Biochemist: How does a nanobody grip a glycine-rich strand with so few side chains to hold, flanked by scattered hydrophobic groups and charges of both signs? That is the problem on this DUF6968 domain-containing protein from Blastococcus saxobsidens.

The target sequence is: MTMVQQLGQVVAERRLEAVAADGTRTPVTVLIGAPVPDPAGGGDWFCPHRVDGLGEDSAGGAFGVDSLQALLLSVHALRLGLDQRAEEASVRLEWLGLPDTGLTVPPPFLGLRPRG

The starting nanobody is: QVQLVESGGGLVQAGDSLRLSCAASGRTFSNYAMGWFRQALGKEREFVAVILWSGGFTYYTDSVKGRFTISRDNAKNTVYLQMNSLKPEDTAVYYCARIDSAVVPDLNEEDTYDYWGQGTQVTVSS

Computed backbone of the complex, before any changes:
């Protein structure tokens, strides 16, 4: 109930671990919410995401021209936000014991809607 | 240029309500989301709330959930923050901010927001 309360419908989840320099491991949960329409805004869709357990709980997302583009860009945004927060907290993020979050979006999608 | 102007701050007692307004003006080619941050004396500026242009997604920091409500009137290009059940720890300068990027890594981070107002003081006495 509580961790997904501000995200709407959760459509995907990944559990990571934050690993500190002293070897301490703490859980980090990432959630992708269903894209929501935003037809009057800067894009027609917004796909929210949430990060719990890496510092204060946070949210982000991405706008797209359709729900799929919003979703794919939201995964990219999630990767950027995690990298920044991990650096700020001086931790390494691991998935399945590997030092990689597995949240890679191929470069061609990253160039479809440049800012501004 | 985009300009953001906050109003509605003041001195109130614990338990009172206030409504902040943020009027956006100037030329804009996109308007993804608008939100509020606050900065208490001696602390870093922190995220409070954000709302999409259409109002379909809102997000609040935990300490204000259930007490604060963000809303918008797109015809007036204005975003509101209704603050109920105010506590002394809500004392801060409140800043309006706007996102002009389609990729939003972290709504809590100041660097996510492209335009900022000058702030309005809210003081809650016990």
């Amino acid at each position: 109930m509580t961790m997904v309360q501000q995200l709407g419908q959760v459509v995907a989840e990944r559990r990571l671990e934050a690993v500190a320099a002293d070897g301490t491991r703490t859980p980090v949960t990432v959630l992708i919410g269903a894209p929501v329409p935003d037809p009057a805004g800067g894009g027609d869709w917004f796909c929210p995401h949430r990060v719990d357990g890496l510092g204060e709980d946070s949210a982000g997302g991405a706008f797209g021209v359709d729900s799929l583009q919003a979703l794919l860009l939201s995964v990219h945004a999630l990767r950027l936000g995690l990298d920044q927060r991990a650096e700020e907290a001086s931790v390494r993020l691991e998935w399945l014991g590997l030092p990689d979050t597995g949240l890679t979006v191929p470069p061609p999608f990253l160039g479809l809607r440049p800012r501004g | 240029q985009v300009q953001l102007v906050e109003s509605g701050g003041g001195l109130v007692q614990a338990g009172d309500s206030l409504r902040l307004s943020c009027a956006a003006s100037g030329r804009t080619f996109s308007n993804y989301a608008m939100g509020w941050f606050r900065q208490a004396l001696g602390k870093e500026r922190e995220f409070v709330a954000v709302i999409l242009w259409s109002g379909g997604f809102t997000y609040y920091t935990d300490s204000v959930k259930g007490r604060f409500t963000i809303s918008r009137d797109n015809a007036k290009n204005t975003v509101y923050l209704q603050m109920n059940s105010l506590k002394p720890e809500d004392t801060a300068v409140y800043y309006c901010a706007r996102i002009d990027s389609a990729v939003v890594p972290d709504l809590n981070e100041e660097d996510t927001y492209d335009y900022w107002g000058q702030g309005t003081q809210v003081t809650v006495s016990s």

Structural biologist: Its CDR3 runs along that strand, backbone to backbone, and reaches a neighbouring helix, while CDR2 covers nearby strands and loops. All structures and outcomes here are computed, not measured. Numbering is sequential along each chain, not by an antibody scheme.

Biochemist: With the starting nanobody as the baseline, is changing its aspartate 106 to tyrosine favourable or unfavourable for binding?

Structural biologist: Strongly unfavourable, by prediction. Asp106 in CDR3 forms a salt bridge with Arg85 on the target's helix, and the mutant has no reliable binding pose. Losing the charge and adding a bulky ring could both contribute.

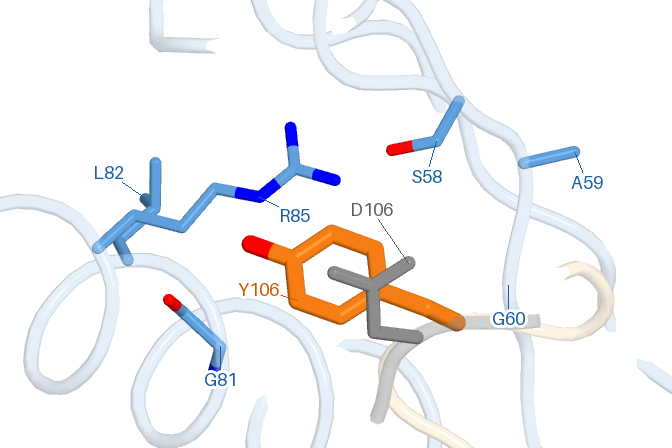
Aspartate 106 to tyrosine near target Gly60 and Arg85, with the old side chain gray, the new one orange and target residues blue. Each close-up shows one of several predicted models, with close polar atoms joined by dashes; the text counts only contacts that most of the models share.

Biochemist: Is the binder improved by aspartate 114 to phenylalanine?

Structural biologist: It appears not; predicted binding worsens. Neither residue at this CDR3 position keeps a lasting contact with the target, so the contacts don't explain the loss.

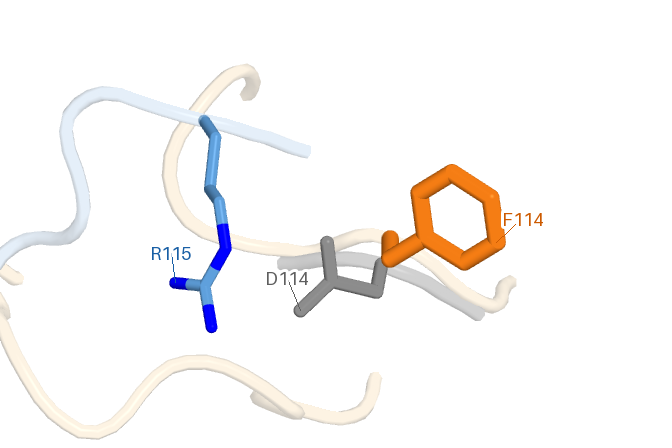
Aspartate 114 to phenylalanine, with target Arg115.

Biochemist: What's aspartate 100 to asparagine likely to do to binding?

Structural biologist: Likely diminish it greatly. The mutant can't be placed on the target with confidence, although Asp100 has no persistent contact there. Its charge might help shape CDR3, but that is conjecture.

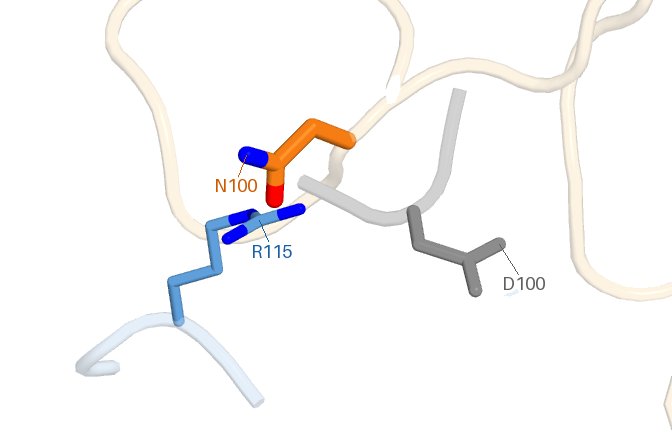
Aspartate 100 to asparagine, overlaid on the baseline's pose, with target Arg115.

Biochemist: Does tyrosine 59 to threonine favour binding or work against it?

Structural biologist: The prediction goes against it. Tyr59 in CDR2 rests on target Gln6, Ser58 and Ala59 and hydrogen-bonds to the target's Asp57 backbone. Threonine keeps none of this, presumably being too short. Hydrogen bonds from binder Tyr60 to target Gln6 and binder Asn108 to target Glu56 also disappear.

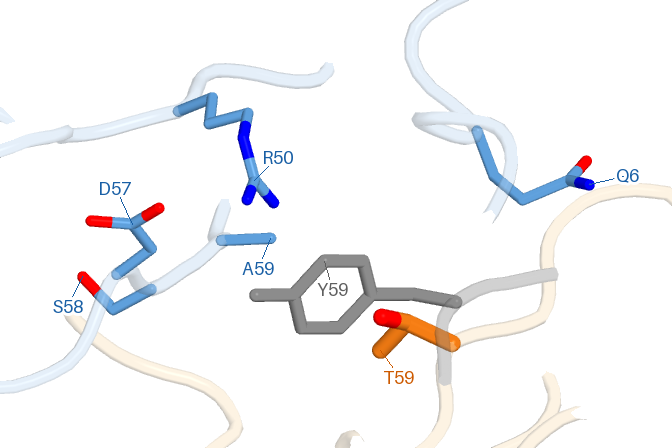
Tyrosine 59 to threonine, with target Gln6, Asp57, Ser58 and Ala59.

Biochemist: Does proline 105 to glutamate improve the binder?

Structural biologist: It appears not; predicted binding falls sharply. Pro105 in CDR3 lies against Leu80 of the target's helix, and its backbone hydrogen-bonds to target His49. With glutamate, no dependable pose emerges. A flexible, charged residue probably suits this hydrophobic spot poorly.

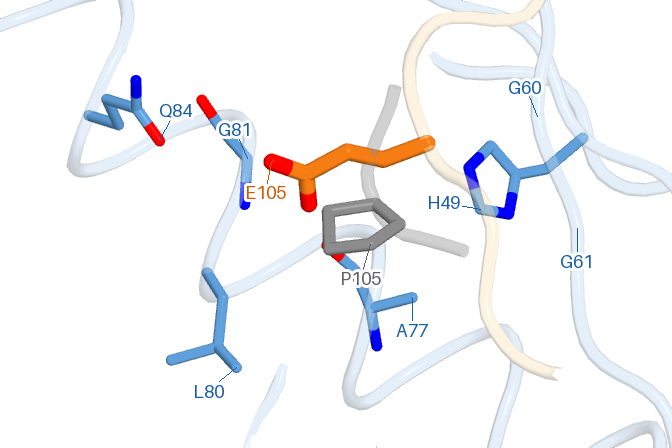
Proline 105 to glutamate, with target His49 and Leu80.

Biochemist: What should we expect from leucine 107 to phenylalanine?

Structural biologist: Likely enhanced binding. Leu107 in CDR3 covers target Ala59 and Gly60 and pairs its backbone with that alanine's. Phenylalanine keeps all this and also reaches target Phe46, though binder Ser54 loses its packing against target Asp38. A flat ring plausibly fills the space above such small residues better. This mutant becomes the baseline.

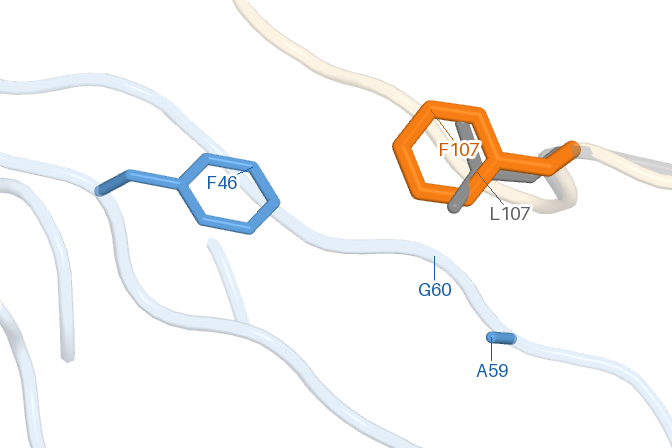
Leucine 107 to phenylalanine, with target Phe46, Ala59 and Gly60.

Biochemist: Is serine 54 to leucine favourable or unfavourable?

Structural biologist: It is predicted to be very unfavourable. Ser54 in CDR2 hydrogen-bonds to Asp38 and touches Ala40, both in a target loop. The leucine mutant finds no trustworthy pose, perhaps because it trades a hydroxyl for hydrophobic bulk beside a carboxylate.

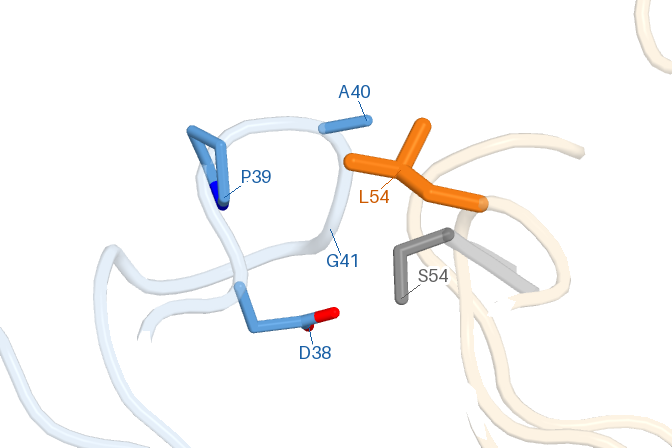
Serine 54 to leucine, overlaid on the baseline's pose, with target Asp38 and Ala40.

Biochemist: Is the binder improved by tyrosine 32 to lysine?

Structural biologist: It appears so in the prediction. Tyr32 in CDR1 sits against target Gly42 and Phe63. Lysine keeps the Phe63 contact and adds a salt bridge to target Asp44, while binder Tyr59 gains contact with target Arg50. Lysine's hydrocarbon stem and charged tip seem to suit an aromatic ring with an acid nearby. The baseline now includes Lys32.

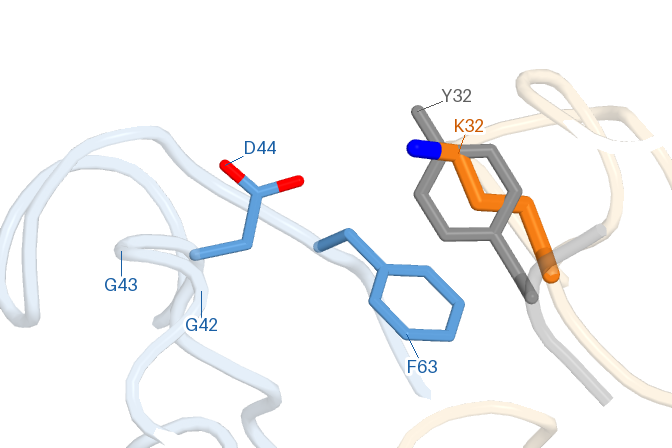
Tyrosine 32 to lysine, with target Gly42, Asp44 and Phe63.

Biochemist: What's glutamate 109 to lysine likely to do?

Structural biologist: Likely nothing much to binding. Glu109 in CDR3 touches Gln84 on the target's helix, close to the like charge of target Glu88. Lysine forms a salt bridge with Glu88 but comes up against the target's positive Arg85, and binder Tyr59 loses target Arg50. One repulsion seems to replace another, and the baseline keeps glutamate.

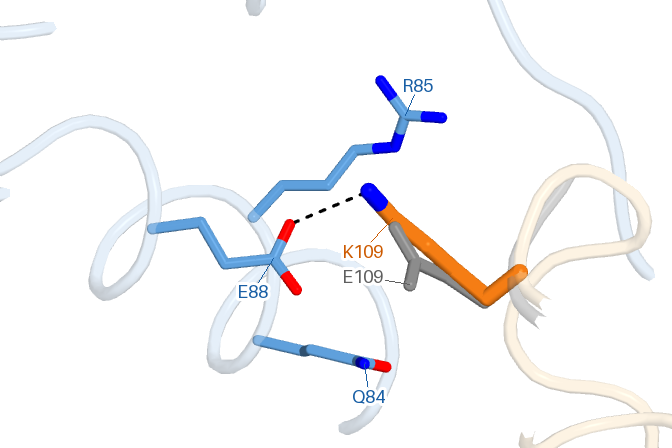
Glutamate 109 to lysine, with target Gln84, Arg85 and Glu88.

Biochemist: Would tyrosine 59 to methionine be favourable or unfavourable?

Structural biologist: Unfavourable, as modelled. Tyr59 now touches target Gln6, Arg50, Ser58 and Ala59 and hydrogen-bonds to the target backbone at Asp57 and Ser58. Methionine retains only Ala59, and the binder's Tyr60 and Asn108 lose the same hydrogen bonds as with threonine. Length without the ring and hydroxyl seems insufficient.

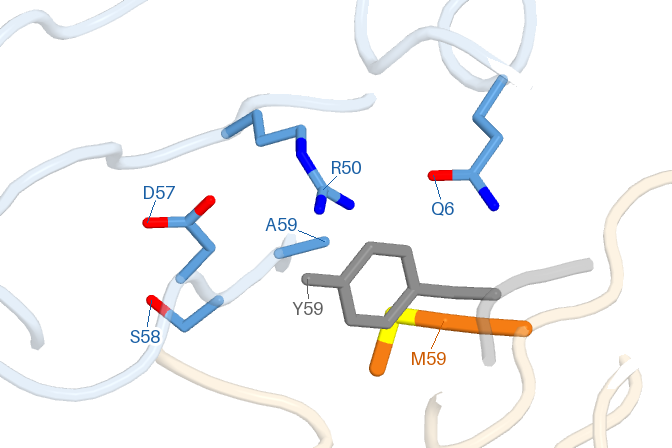
Tyrosine 59 to methionine, with target Gln6, Arg50, Asp57, Ser58 and Ala59.

Biochemist: Is leucine 52 to asparagine an improvement?

Structural biologist: It appears not; computed binding worsens. Leu52 in CDR2 nestles against target Phe46 and Phe63. Asparagine leaves both and hydrogen-bonds to target Asp38. The binder's Trp53, Ser54 and Ala102 gain contacts, while its Tyr60 and Glu109 lose some. The new polar bonds apparently don't repay the lost hydrophobic packing.

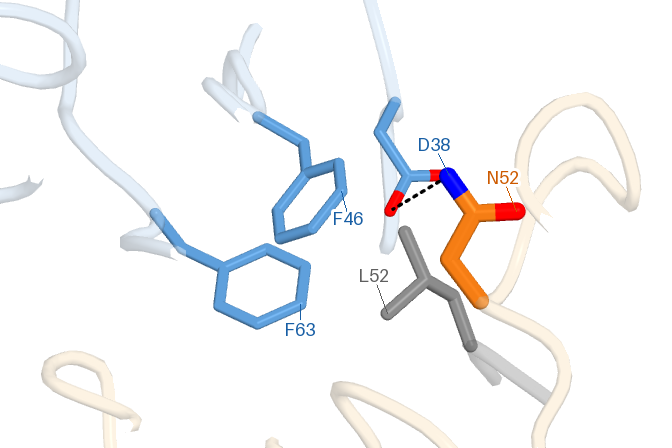
Leucine 52 to asparagine, with target Asp38, Phe46 and Phe63.

Biochemist: How is aspartate 106 to glycine likely to affect binding?

Structural biologist: It is likely to diminish it. The salt bridge to target Arg85 goes, and glycine only grazes target Ala59 and Gly60. The binder's Tyr59 and Tyr60 also lose contacts with target Gln6. Since both a small and a large uncharged replacement do worse, the carboxylate itself probably matters.

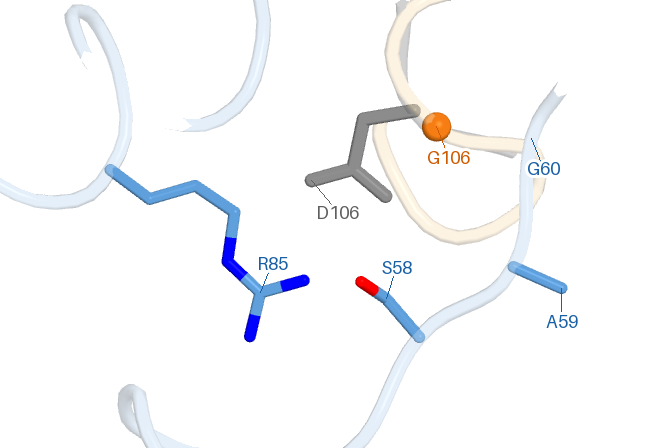
Aspartate 106 to glycine, with target Ala59, Gly60 and Arg85.

Biochemist: Is taking phenylalanine 107 back to leucine favourable or unfavourable?

Structural biologist: Predicted to be unfavourable. Leucine still pairs with the target's Ala59 backbone but no longer reaches target Phe46. The binder's Tyr59 and Asn108 also lose hydrogen bonds to the target backbone. The ring's advantage evidently persists with Lys32 present, so it stays.

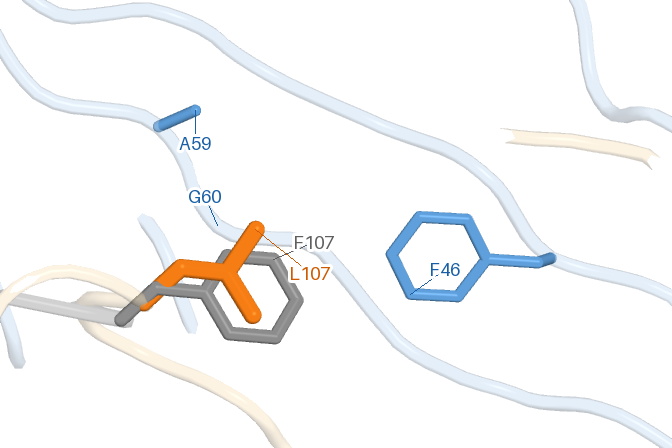
Phenylalanine 107 to leucine, with target Phe46, Ala59 and Gly60.

Biochemist: Is the binder improved by glycine 56 to serine?

Structural biologist: It appears so; predicted binding strengthens. Gly56 in CDR2 only brushes target Pro39. Serine hydrogen-bonds to target Asp38, which binder Ser54 also engages. A carboxylate can accept several hydrogen bonds, and this replacement seems to add one without sacrificing packing. It joins the baseline.

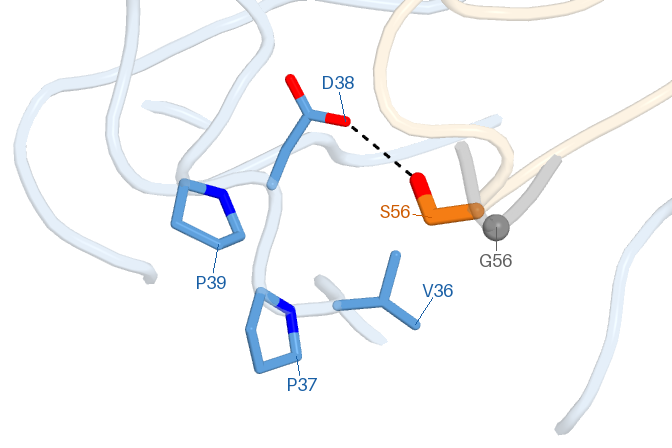
Glycine 56 to serine, with target Asp38 and Pro39.

Biochemist: What's phenylalanine 57 to methionine likely to do to binding?

Structural biologist: Likely weaken it. Phe57 in CDR2 lies against target Gln6, Phe46 and Pro48, and methionine loses Gln6. Binder Val104 gains target Phe63, but binder Tyr59 loses target Arg50 and its hydrogen bonds to the target backbone. The rigid ring may help hold that tyrosine in place.

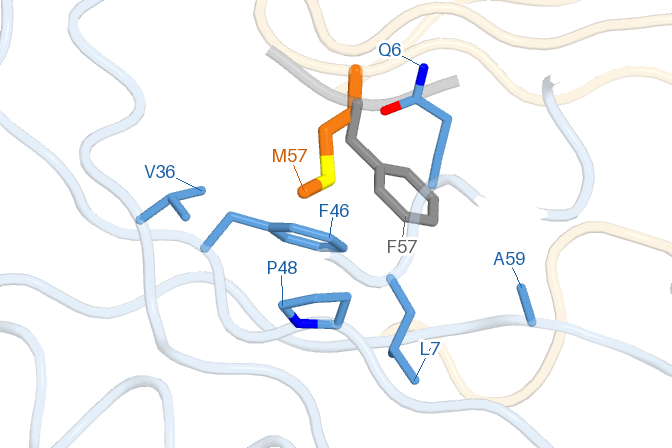
Phenylalanine 57 to methionine, with target Gln6, Phe46 and Pro48.

Biochemist: And tyrosine 59 to leucine, favourable or unfavourable?

Structural biologist: Unfavourable, the prediction says. Leucine touches only target Met3 and Ala59 and cannot make tyrosine's side-chain hydrogen bonds. The binder's Phe57 and Tyr60 both lose target Gln6. As with threonine and methionine, the damage spreads, suggesting that Tyr59 organises this part of the interface.

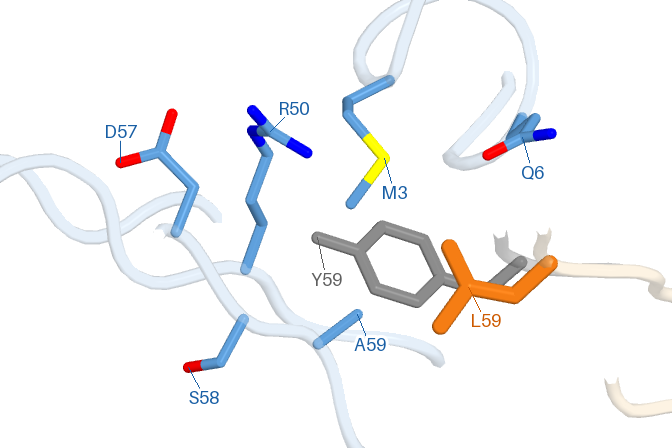
Tyrosine 59 to leucine, with target Met3, Gln6, Asp57, Ser58 and Ala59.

Biochemist: Does alanine 102 to proline make a better binder?

Structural biologist: It appears not; predicted binding hardly changes. Ala102 in CDR3 pairs its backbone with that of target Phe63. Proline keeps the bond, presumably through its carbonyl, and adds packing against Phe63 without evident benefit. Alanine stays.

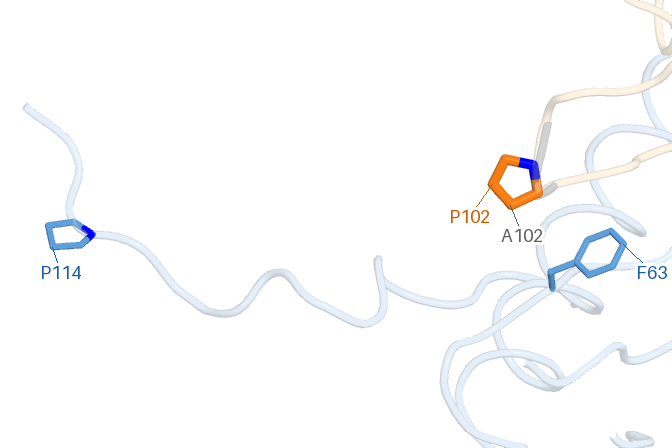
Alanine 102 to proline, with target Phe63.

Biochemist: Which design comes out best overall?

Structural biologist: The one carrying leucine 107 to phenylalanine, tyrosine 32 to lysine and glycine 56 to serine. It is predicted to bind far better than the start, with a confidently modelled interface. Its Lys32 still touches target Phe63, but the salt bridge to target Asp44 is absent, so that explanation remains tentative.

Its sequence is: QVQLVESGGGLVQAGDSLRLSCAASGRTFSNKAMGWFRQALGKEREFVAVILWSGSFTYYTDSVKGRFTISRDNAKNTVYLQMNSLKPEDTAVYYCARIDSAVVPDFNEEDTYDYWGQGTQVTVSS

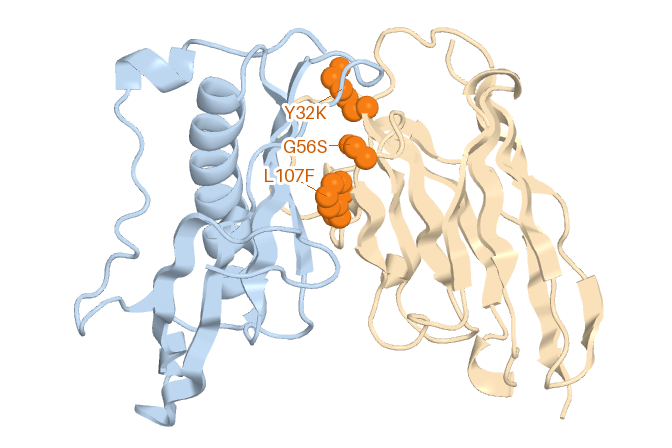
The final complex, with the target pale blue, the binder pale orange and side chains that differ from the start as orange spheres.

Biochemist: So what does this target want from a binder?

Structural biologist: The predictions favour CDR3 backbone pairing, from binder positions 102, 104 and 107 to target Phe63, Gly61 and Ala59. Around target Phe46, they favour hydrophobic binder residues: leucine at 52 and aromatic rings at 57 and 107. Binder position 59 does best with tyrosine, which both packs and hydrogen-bonds, and 32 prefers lysine to tyrosine. Target Asp38 suits small hydroxyl side chains at binder 54 and 56, while the target's helix suits proline at binder 105 and aspartate at 106.

They disfavour hydrophobic bulk at binder 54, an amide at 52, an acid at 105, and losing the rings at 57, 59 or 107. Removing the binder's aspartates at 100, 106 or 114 also looks costly, even though only Asp106 holds the target directly. And an extra contact need not raise predicted affinity, as binder positions 102 and 109 show.